Interviewer: A tryptophan on one of the target's helices stands out at this site. The target is a PurC-like domain-containing protein from Mediterraneibacter, annotated for purine catabolism, and we begin with a 94-residue minibinder.

Target: MKYTVKDLLESKQFPEMKLISGESELDREIKGARILEVPNMELFLSGGEILLTSLRTYENVEYQEFLEHLEGISKKHISAFVVREDQKTELQRSYLTILLEYAKSHQIPVIEIPKTMHYWGIIKHVLTCIYDMETAKLTYFKTTHDSLGGGVALLIS

Starting binder: QNDKRLKREVRDLLEALADFDDDDDPEEIIRALEKFISYLKNYAKENGSKSRMADQLLKVLEDVIDVFRVEGKSGDFREILRDFRRILELLLRQ

Predicted starting complex, target first:
Amino acid sequence: MKYTVKDLLESKQFPEMKLISGESELDREIKGARILEVPNMELFLSGGEILLTSLRTYENVEYQEFLEHLEGISKKHISAFVVREDQKTELQRSYLTILLEYAKSHQIPVIEIPKTMHYWGIIKHVLTCIYDMETAKLTYFKTTHDSLGGGVALLIS
Amino acid sequence: QNDKRLKREVRDLLEALADFDDDDDPEEIIRALEKFISYLKNYAKENGSKSRMADQLLKVLEDVIDVFRVEGKSGDFREILRDFRRILELLLRQ
Repeated sequence: MKYTVKDLLESKQFPEMKLISGESELDREIKGARILEVPNMELFLSGGEILLTSLRTYENVEYQEFLEHLEGISKKHISAFVVREDQKTELQRSYLTILLEYAKSHQIPVIEIPKTMHYWGIIKHVLTCIYDMETAKLTYFKTTHDSLGGGVALLIS
Repeated sequence: QNDKRLKREVRDLLEALADFDDDDDPEEIIRALEKFISYLKNYAKENGSKSRMADQLLKVLEDVIDVFRVEGKSGDFREILRDFRRILELLLRQ
């Protein structure tokens, strides 16, 4: 069992989340969450993250550098962007437009949240679901092995 | 993956966090978390970034700290710490 972008969107915890693109890619597995408010964050991505941002970090970033950050992110195979409606400058709004076009061309889901929604609530929910599923998998595997009395060795002699 | 030392340090952190109460200065808790971030970064460097648990812990802890930086002066710092402790316990089960 895996926790997906679809599972996040169907959660009753966040009724204000809106999918704005990438409907065909909702089966992407979510393996973590990160706040994209620090430059060079892409160096620490391992794949399967949702990225939460209002694009505040990029207010002092040149256009070409912003494009390079997006390209770096694309190489990491993230699961979705989660964009909070909190752009305060024209530059942030223009970079949002670029991000939306980028995500669409790379088939990356984009979810919009209102500026009143806190990142921690989303991060806590996602991490709890992921780690509960990991625990459930280990419990099932252990119970199945114990019930079968150690199982049958499938070794080719 | 030689995470036995890391699991011991996480259990020590959990024990230290349980000692804080509602009257403690939240800044002391923040400083304790920042020290543990420094430990995790050092641990990851020593292990060549091959500890999945260290990577997960660093992400969670940096997210906790960044939440305070981005969303300002939340009055629910203790709730975030409680949630964080639960996530740490889930990670230790793996």

How do they meet?

Designer: The binder's third and fourth helices flank that tryptophan, Trp120, and reach along to the target's Tyr131. All structures and outcomes here come from computed models, not measurements. Each round is compared with the parent sequence, the best design so far.

Interviewer: Take binder lysine 59 to tryptophan with isoleucine 80 to methionine. The lysine grazes the target's Ser46, and the isoleucine rests against Trp120.

Designer: Predicted binding is greatly reduced. No reliable arrangement emerges, and neither mutation can be blamed separately.

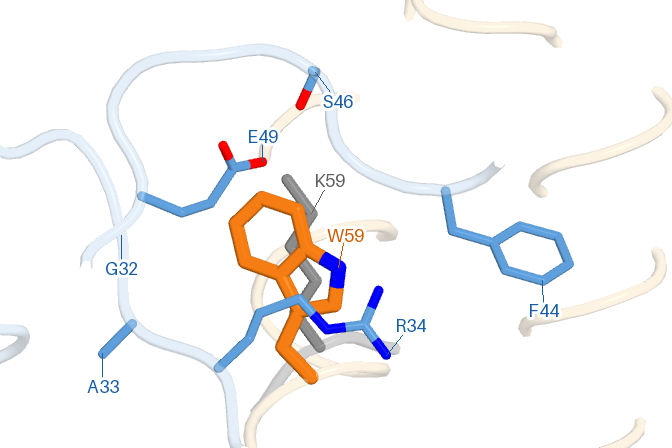
Lysine 59 to tryptophan near Arg34, Phe44 and Ser46, with the old side chain gray, the new one orange and target residues blue. Only one of the repeated predictions is pictured each time, with dashes for its possible hydrogen bonds; the discussion ignores those that don't recur across predictions.

Interviewer: What about isoleucine 87 to proline? It touches the target's Trp120, Lys124, Leu127 and Tyr131.

Designer: That reduces predicted binding and leaves the placement uncertain. Proline cannot donate a backbone hydrogen bond, so mid-helix it probably distorts the binding surface.

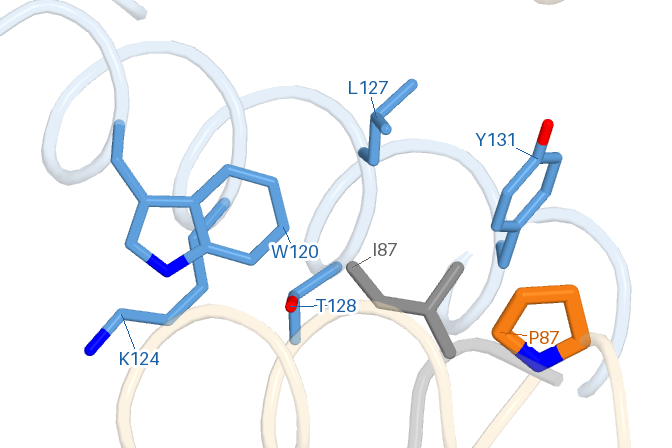
Isoleucine 87 to proline, overlaid on the earlier pose beside Trp120, Lys124, Leu127 and Tyr131.

Interviewer: And valine 67 to glutamine, where the valine lies against Trp120?

Designer: Predicted binding is sharply reduced, without a dependable pose. A longer, polar side chain is likely a poor partner for the tryptophan ring.

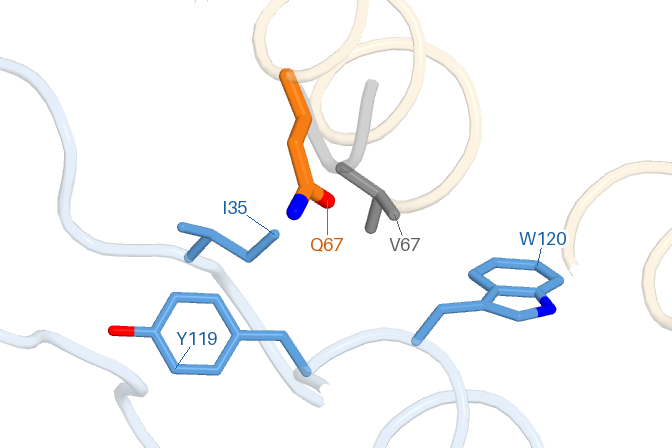
Valine 67 to glutamine near Ile35, Tyr119 and Trp120.

Interviewer: Consider glutamate 71 to glutamine. The glutamate forms a salt bridge with the target's Arg84, touches His118 and Tyr119, and hydrogen-bonds to the Tyr119 backbone.

Designer: Predicted binding is much reduced, and the binder finds no settled position. Glutamine is similar in size but neutral, which suggests the negative charge matters.

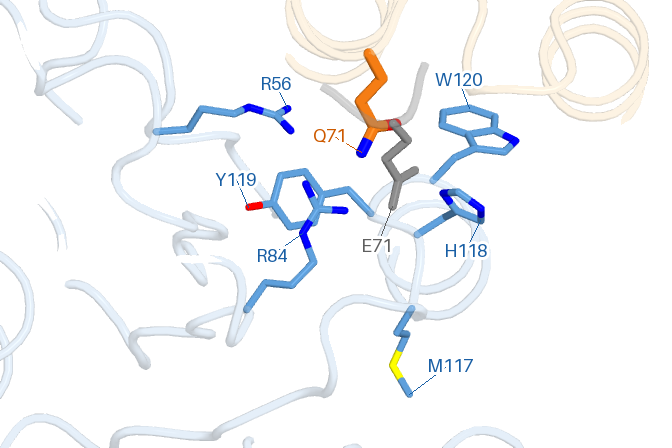
Glutamate 71 to glutamine beside Arg84, His118, Tyr119 and Trp120.

Interviewer: How about phenylalanine 20 to proline with valine 64 to leucine? The first is in a loop without stable target contact, and the second meets Trp120.

Designer: Together they greatly reduce predicted binding, leaving the complex poorly defined. Leucine might crowd the ring or proline might disturb the fold, but the effects cannot be separated.

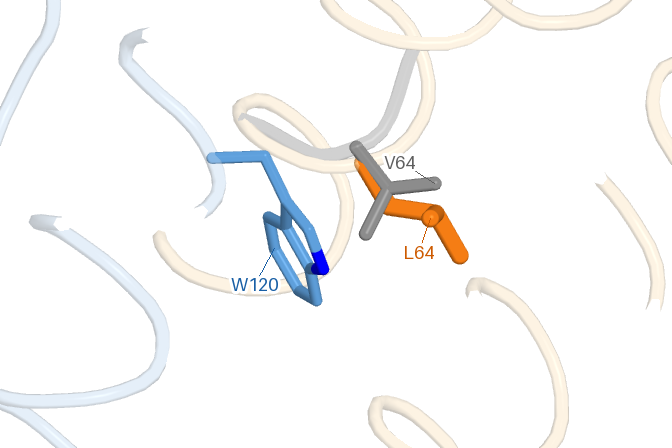
Valine 64 to leucine, overlaid on the earlier pose beside Trp120.

Interviewer: What happens with phenylalanine 77 to proline? It sits early in the fourth helix, with no lasting target contact.

Designer: Predicted binding is greatly improved, and this becomes the parent sequence. The proline makes no stable contact either, so the interface offers no direct explanation. It may help define the helix's start, where proline is often well tolerated.

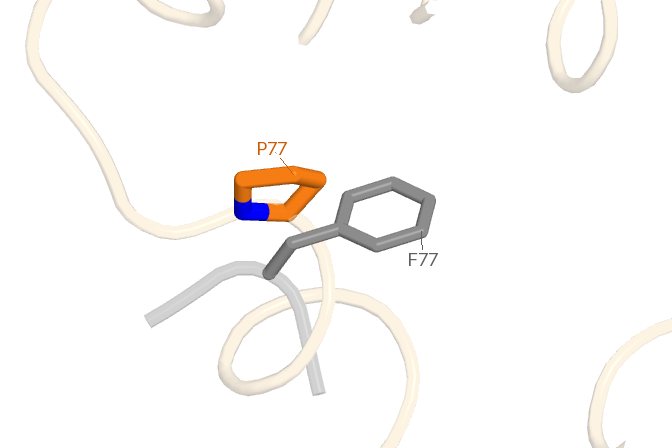
Phenylalanine 77 to proline, with no target residue close enough to draw.

Interviewer: Take aspartate 66 to serine. In this parent sequence, the aspartate forms a salt bridge with the target's Arg34 and touches Ile35.

Designer: Here predicted binding is reduced. Serine still reaches Ile35 but loses the salt bridge, a likely cause. Farther away, the binder's Gln56 and Gln94 lose their contacts with Tyr131.

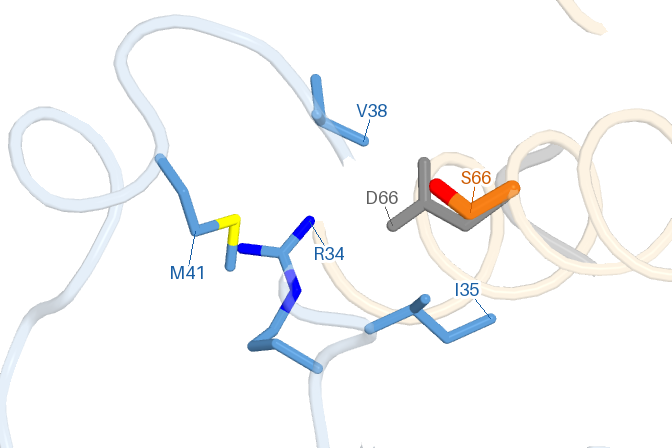
Aspartate 66 to serine near Arg34 and Ile35.

Interviewer: And isoleucine 80 to valine, at its contact with Trp120?

Designer: Predicted binding is essentially unchanged, so isoleucine stays. Valine still meets the ring, suggesting that a slightly smaller branched side chain suffices.

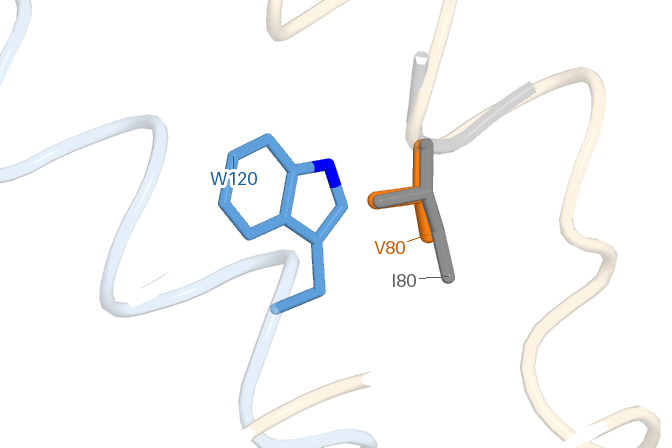
Isoleucine 80 to valine beside Trp120.

Interviewer: What about leucine 90 to phenylalanine? The leucine nestles against the target's Thr128 and Tyr131.

Designer: The mutation reduces predicted binding. Phenylalanine keeps Tyr131 but loses Thr128. The binder's Ile87 also loses Lys124 and Tyr131, and Gln94 loses its hydrogen bond to the Tyr131 backbone. The bulkier ring may nudge the helix away.

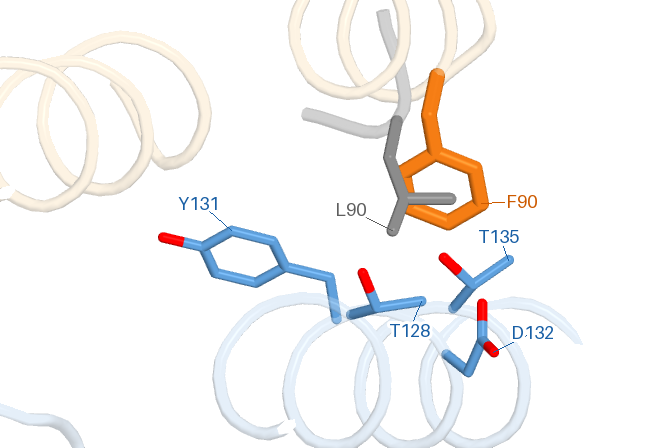
Leucine 90 to phenylalanine near Thr128, Tyr131, Asp132 and Thr135.

Interviewer: Suppose that same Trp120 contact changes from isoleucine 80 to alanine.

Designer: Predicted binding is heavily reduced, with no trustworthy placement. Valine can reach the ring, but alanine's lone methyl group is probably too short.

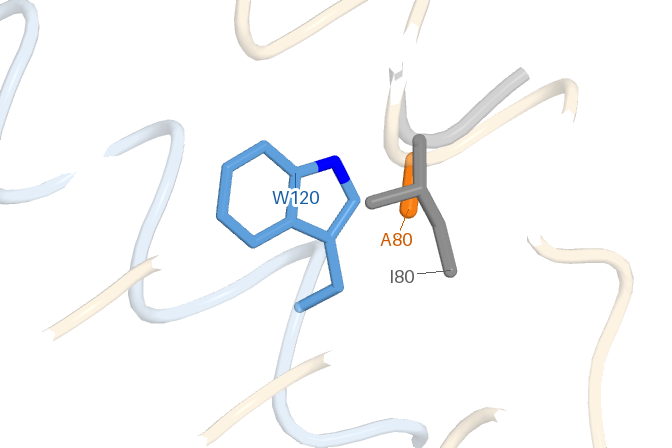
Isoleucine 80 to alanine beside Trp120.

Interviewer: And glutamate 71 to lysine? Alongside its earlier contacts, the glutamate now hydrogen-bonds to the Trp120 backbone.

Designer: Again, predicted binding is greatly reduced and the pose is unresolved. Lysine would bring positive charge toward the target's Arg84 and cannot accept those backbone hydrogen bonds.

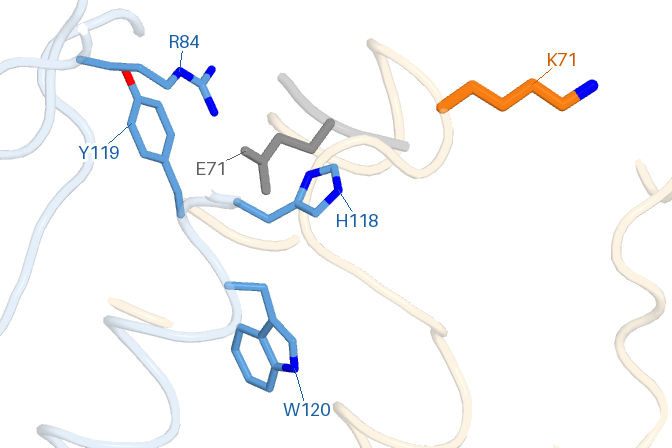
Glutamate 71 to lysine, overlaid on the earlier pose near Arg84, His118, Tyr119 and Trp120.

Interviewer: Consider glutamate 71 to leucine, at that same site, with phenylalanine 84 to tyrosine. The binder's phenylalanine only brushes Trp120.

Designer: The pair reduces predicted binding by a wide margin. The binder adopts another pose, with leucine against the target's Val38 and tyrosine touching Ile35 and hydrogen-bonding to its backbone. Losing glutamate fits the earlier results, though tyrosine may contribute.

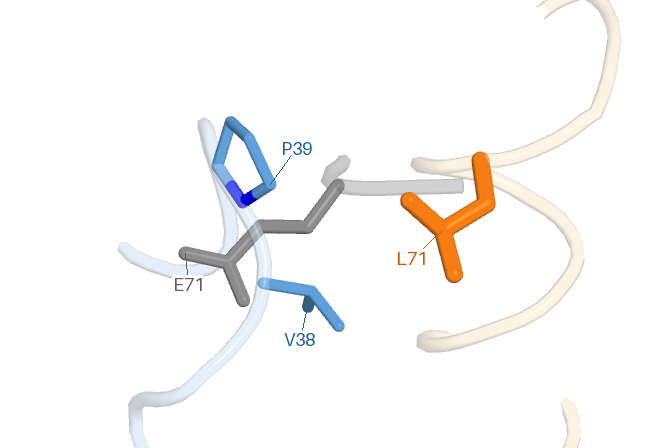
Glutamate 71 to leucine near Val38 and Pro39, with the old binder overlaid on the new pose.

Interviewer: How does glycine 75 to leucine fare? This loop residue has no regular contact with the target.

Designer: Predicted binding is improved, and the leucine joins the parent sequence. It reaches the target's His118 and Trp120, probably covering ring surfaces that glycine leaves exposed.

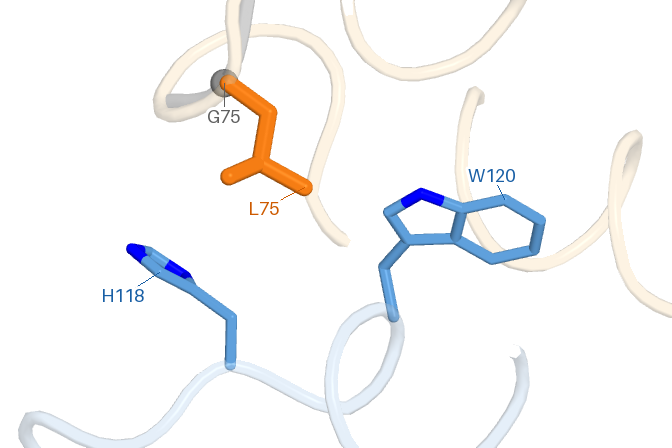
Glycine 75 to leucine beside His118 and Trp120.

Interviewer: Take phenylalanine 84 to methionine with leucine 91 to valine. The first skims Trp120, and the second leans on Tyr131.

Designer: They improve predicted binding, and both are carried forward. Methionine still only skims Trp120 and valine still meets Tyr131, while the binder's Asp66 comes near the target's similarly charged Glu37. These contacts don't explain the gain, and neither mutation earns separate credit.

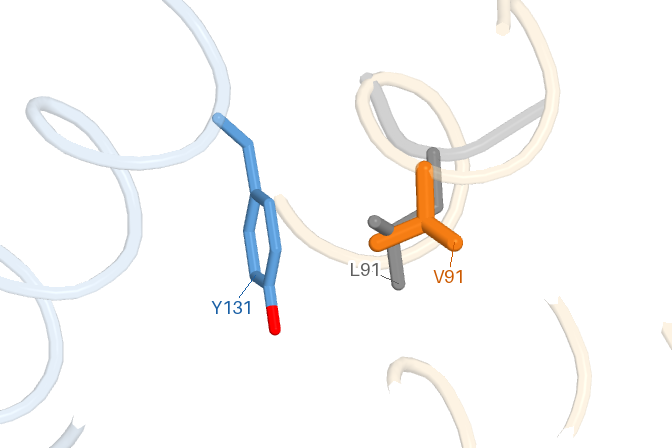
Leucine 91 to valine beside Tyr131.

Interviewer: What about glutamine 94 to methionine? This terminal residue now touches the target's Glu134 and Leu138.

Designer: Predicted binding stays about level, so glutamine remains. Methionine meets Tyr131 instead, and the binder's Gln56 gains a hydrogen bond to that tyrosine. The old and new contacts may roughly balance.

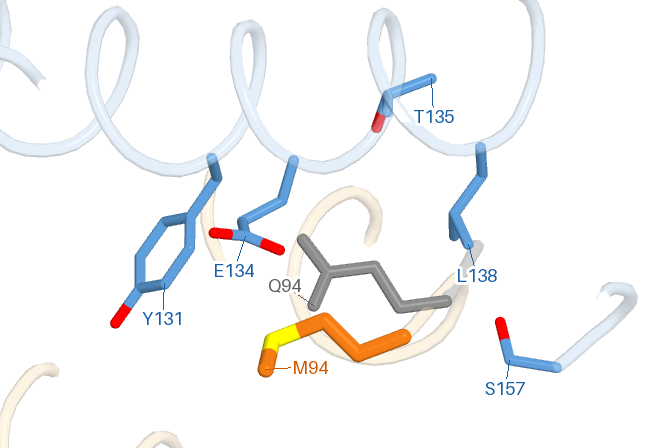
Glutamine 94 to methionine near Tyr131, Glu134 and Leu138.

Interviewer: And lysine 59 to serine, where the lysine makes glancing contact with Ser46?

Designer: Predicted binding is practically unchanged, and lysine is kept. Serine has no persistent target contact, while the binder's Leu90 picks up the target's Asp132. The lysine's contact seems to contribute little.

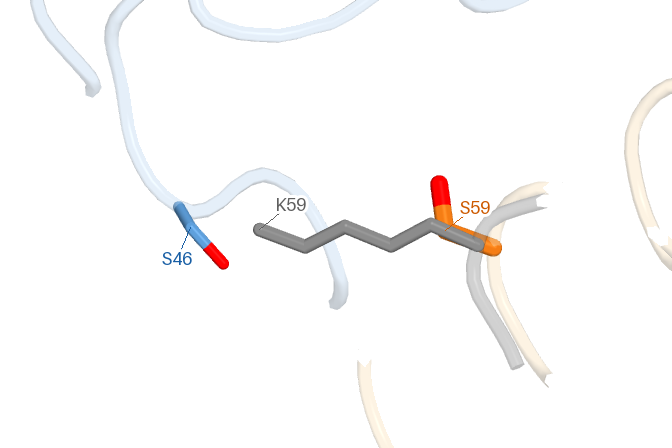
Lysine 59 to serine near Ser46.

Interviewer: What about glutamate 71 to valine? The glutamate still engages the target's Arg84, His118, Tyr119 and Trp120.

Designer: Predicted binding is strongly reduced, with no convincing pose. Like the other replacements, valine lacks the carboxylate that appears to tie the arginine and backbone contacts together.

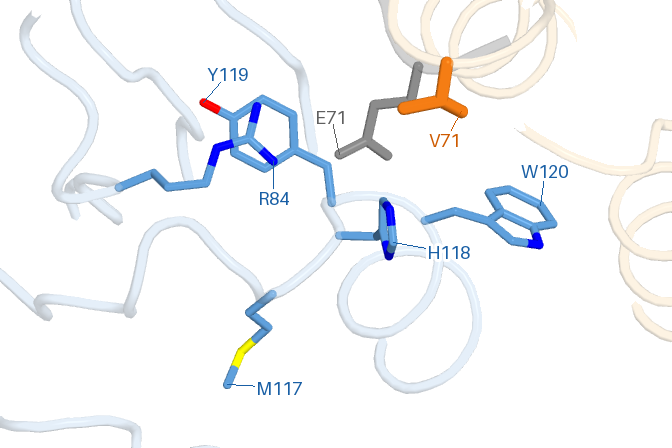
Glutamate 71 to valine, overlaid on the earlier pose near Arg84, His118, Tyr119 and Trp120.

Interviewer: Which design comes out best?

Designer: The one combining phenylalanine 77 to proline, glycine 75 to leucine, phenylalanine 84 to methionine and leucine 91 to valine. Its predicted binding is greatly improved over the start, with a confidently modelled interface.

Final binder: QNDKRLKREVRDLLEALADFDDDDDPEEIIRALEKFISYLKNYAKENGSKSRMADQLLKVLEDVIDVFRVEGKSLDPREILRDMRRILELVLRQ

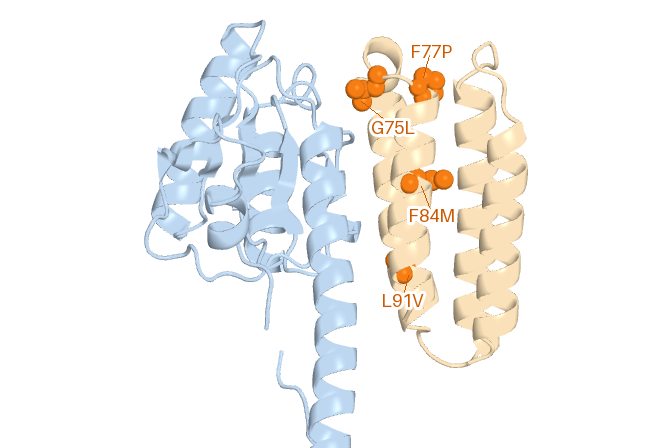
The final complex, with the target pale blue, the binder pale orange and side chains differing from the start as orange spheres.

Interviewer: So what does this target want from a binder?

Designer: The predictions favor glutamate at binder position 71, facing the target's Arg84 and the backbone of Tyr119 and Trp120. They favor hydrophobic side chains around Trp120: valines at 64 and 67, leucine at 75, and isoleucine or valine at 80. Along the target helix toward Tyr131, the binder's Ile87, Leu90 and Val91 continue that surface.

Aspartate is preferred to serine at binder position 66, joining Glu62 and Asp63 at the target's Arg34. The binder's Asp83 pairs with Lys124 and its Arg52 with Glu134, though neither is varied here. Proline at 77 and methionine at 84 with valine at 91 are favored for less obvious reasons, while 59 and 94 allow some latitude. The predictions argue against losing the negative charge at 71, or placing glutamine at 67, alanine at 80, proline at 87 or phenylalanine at 90.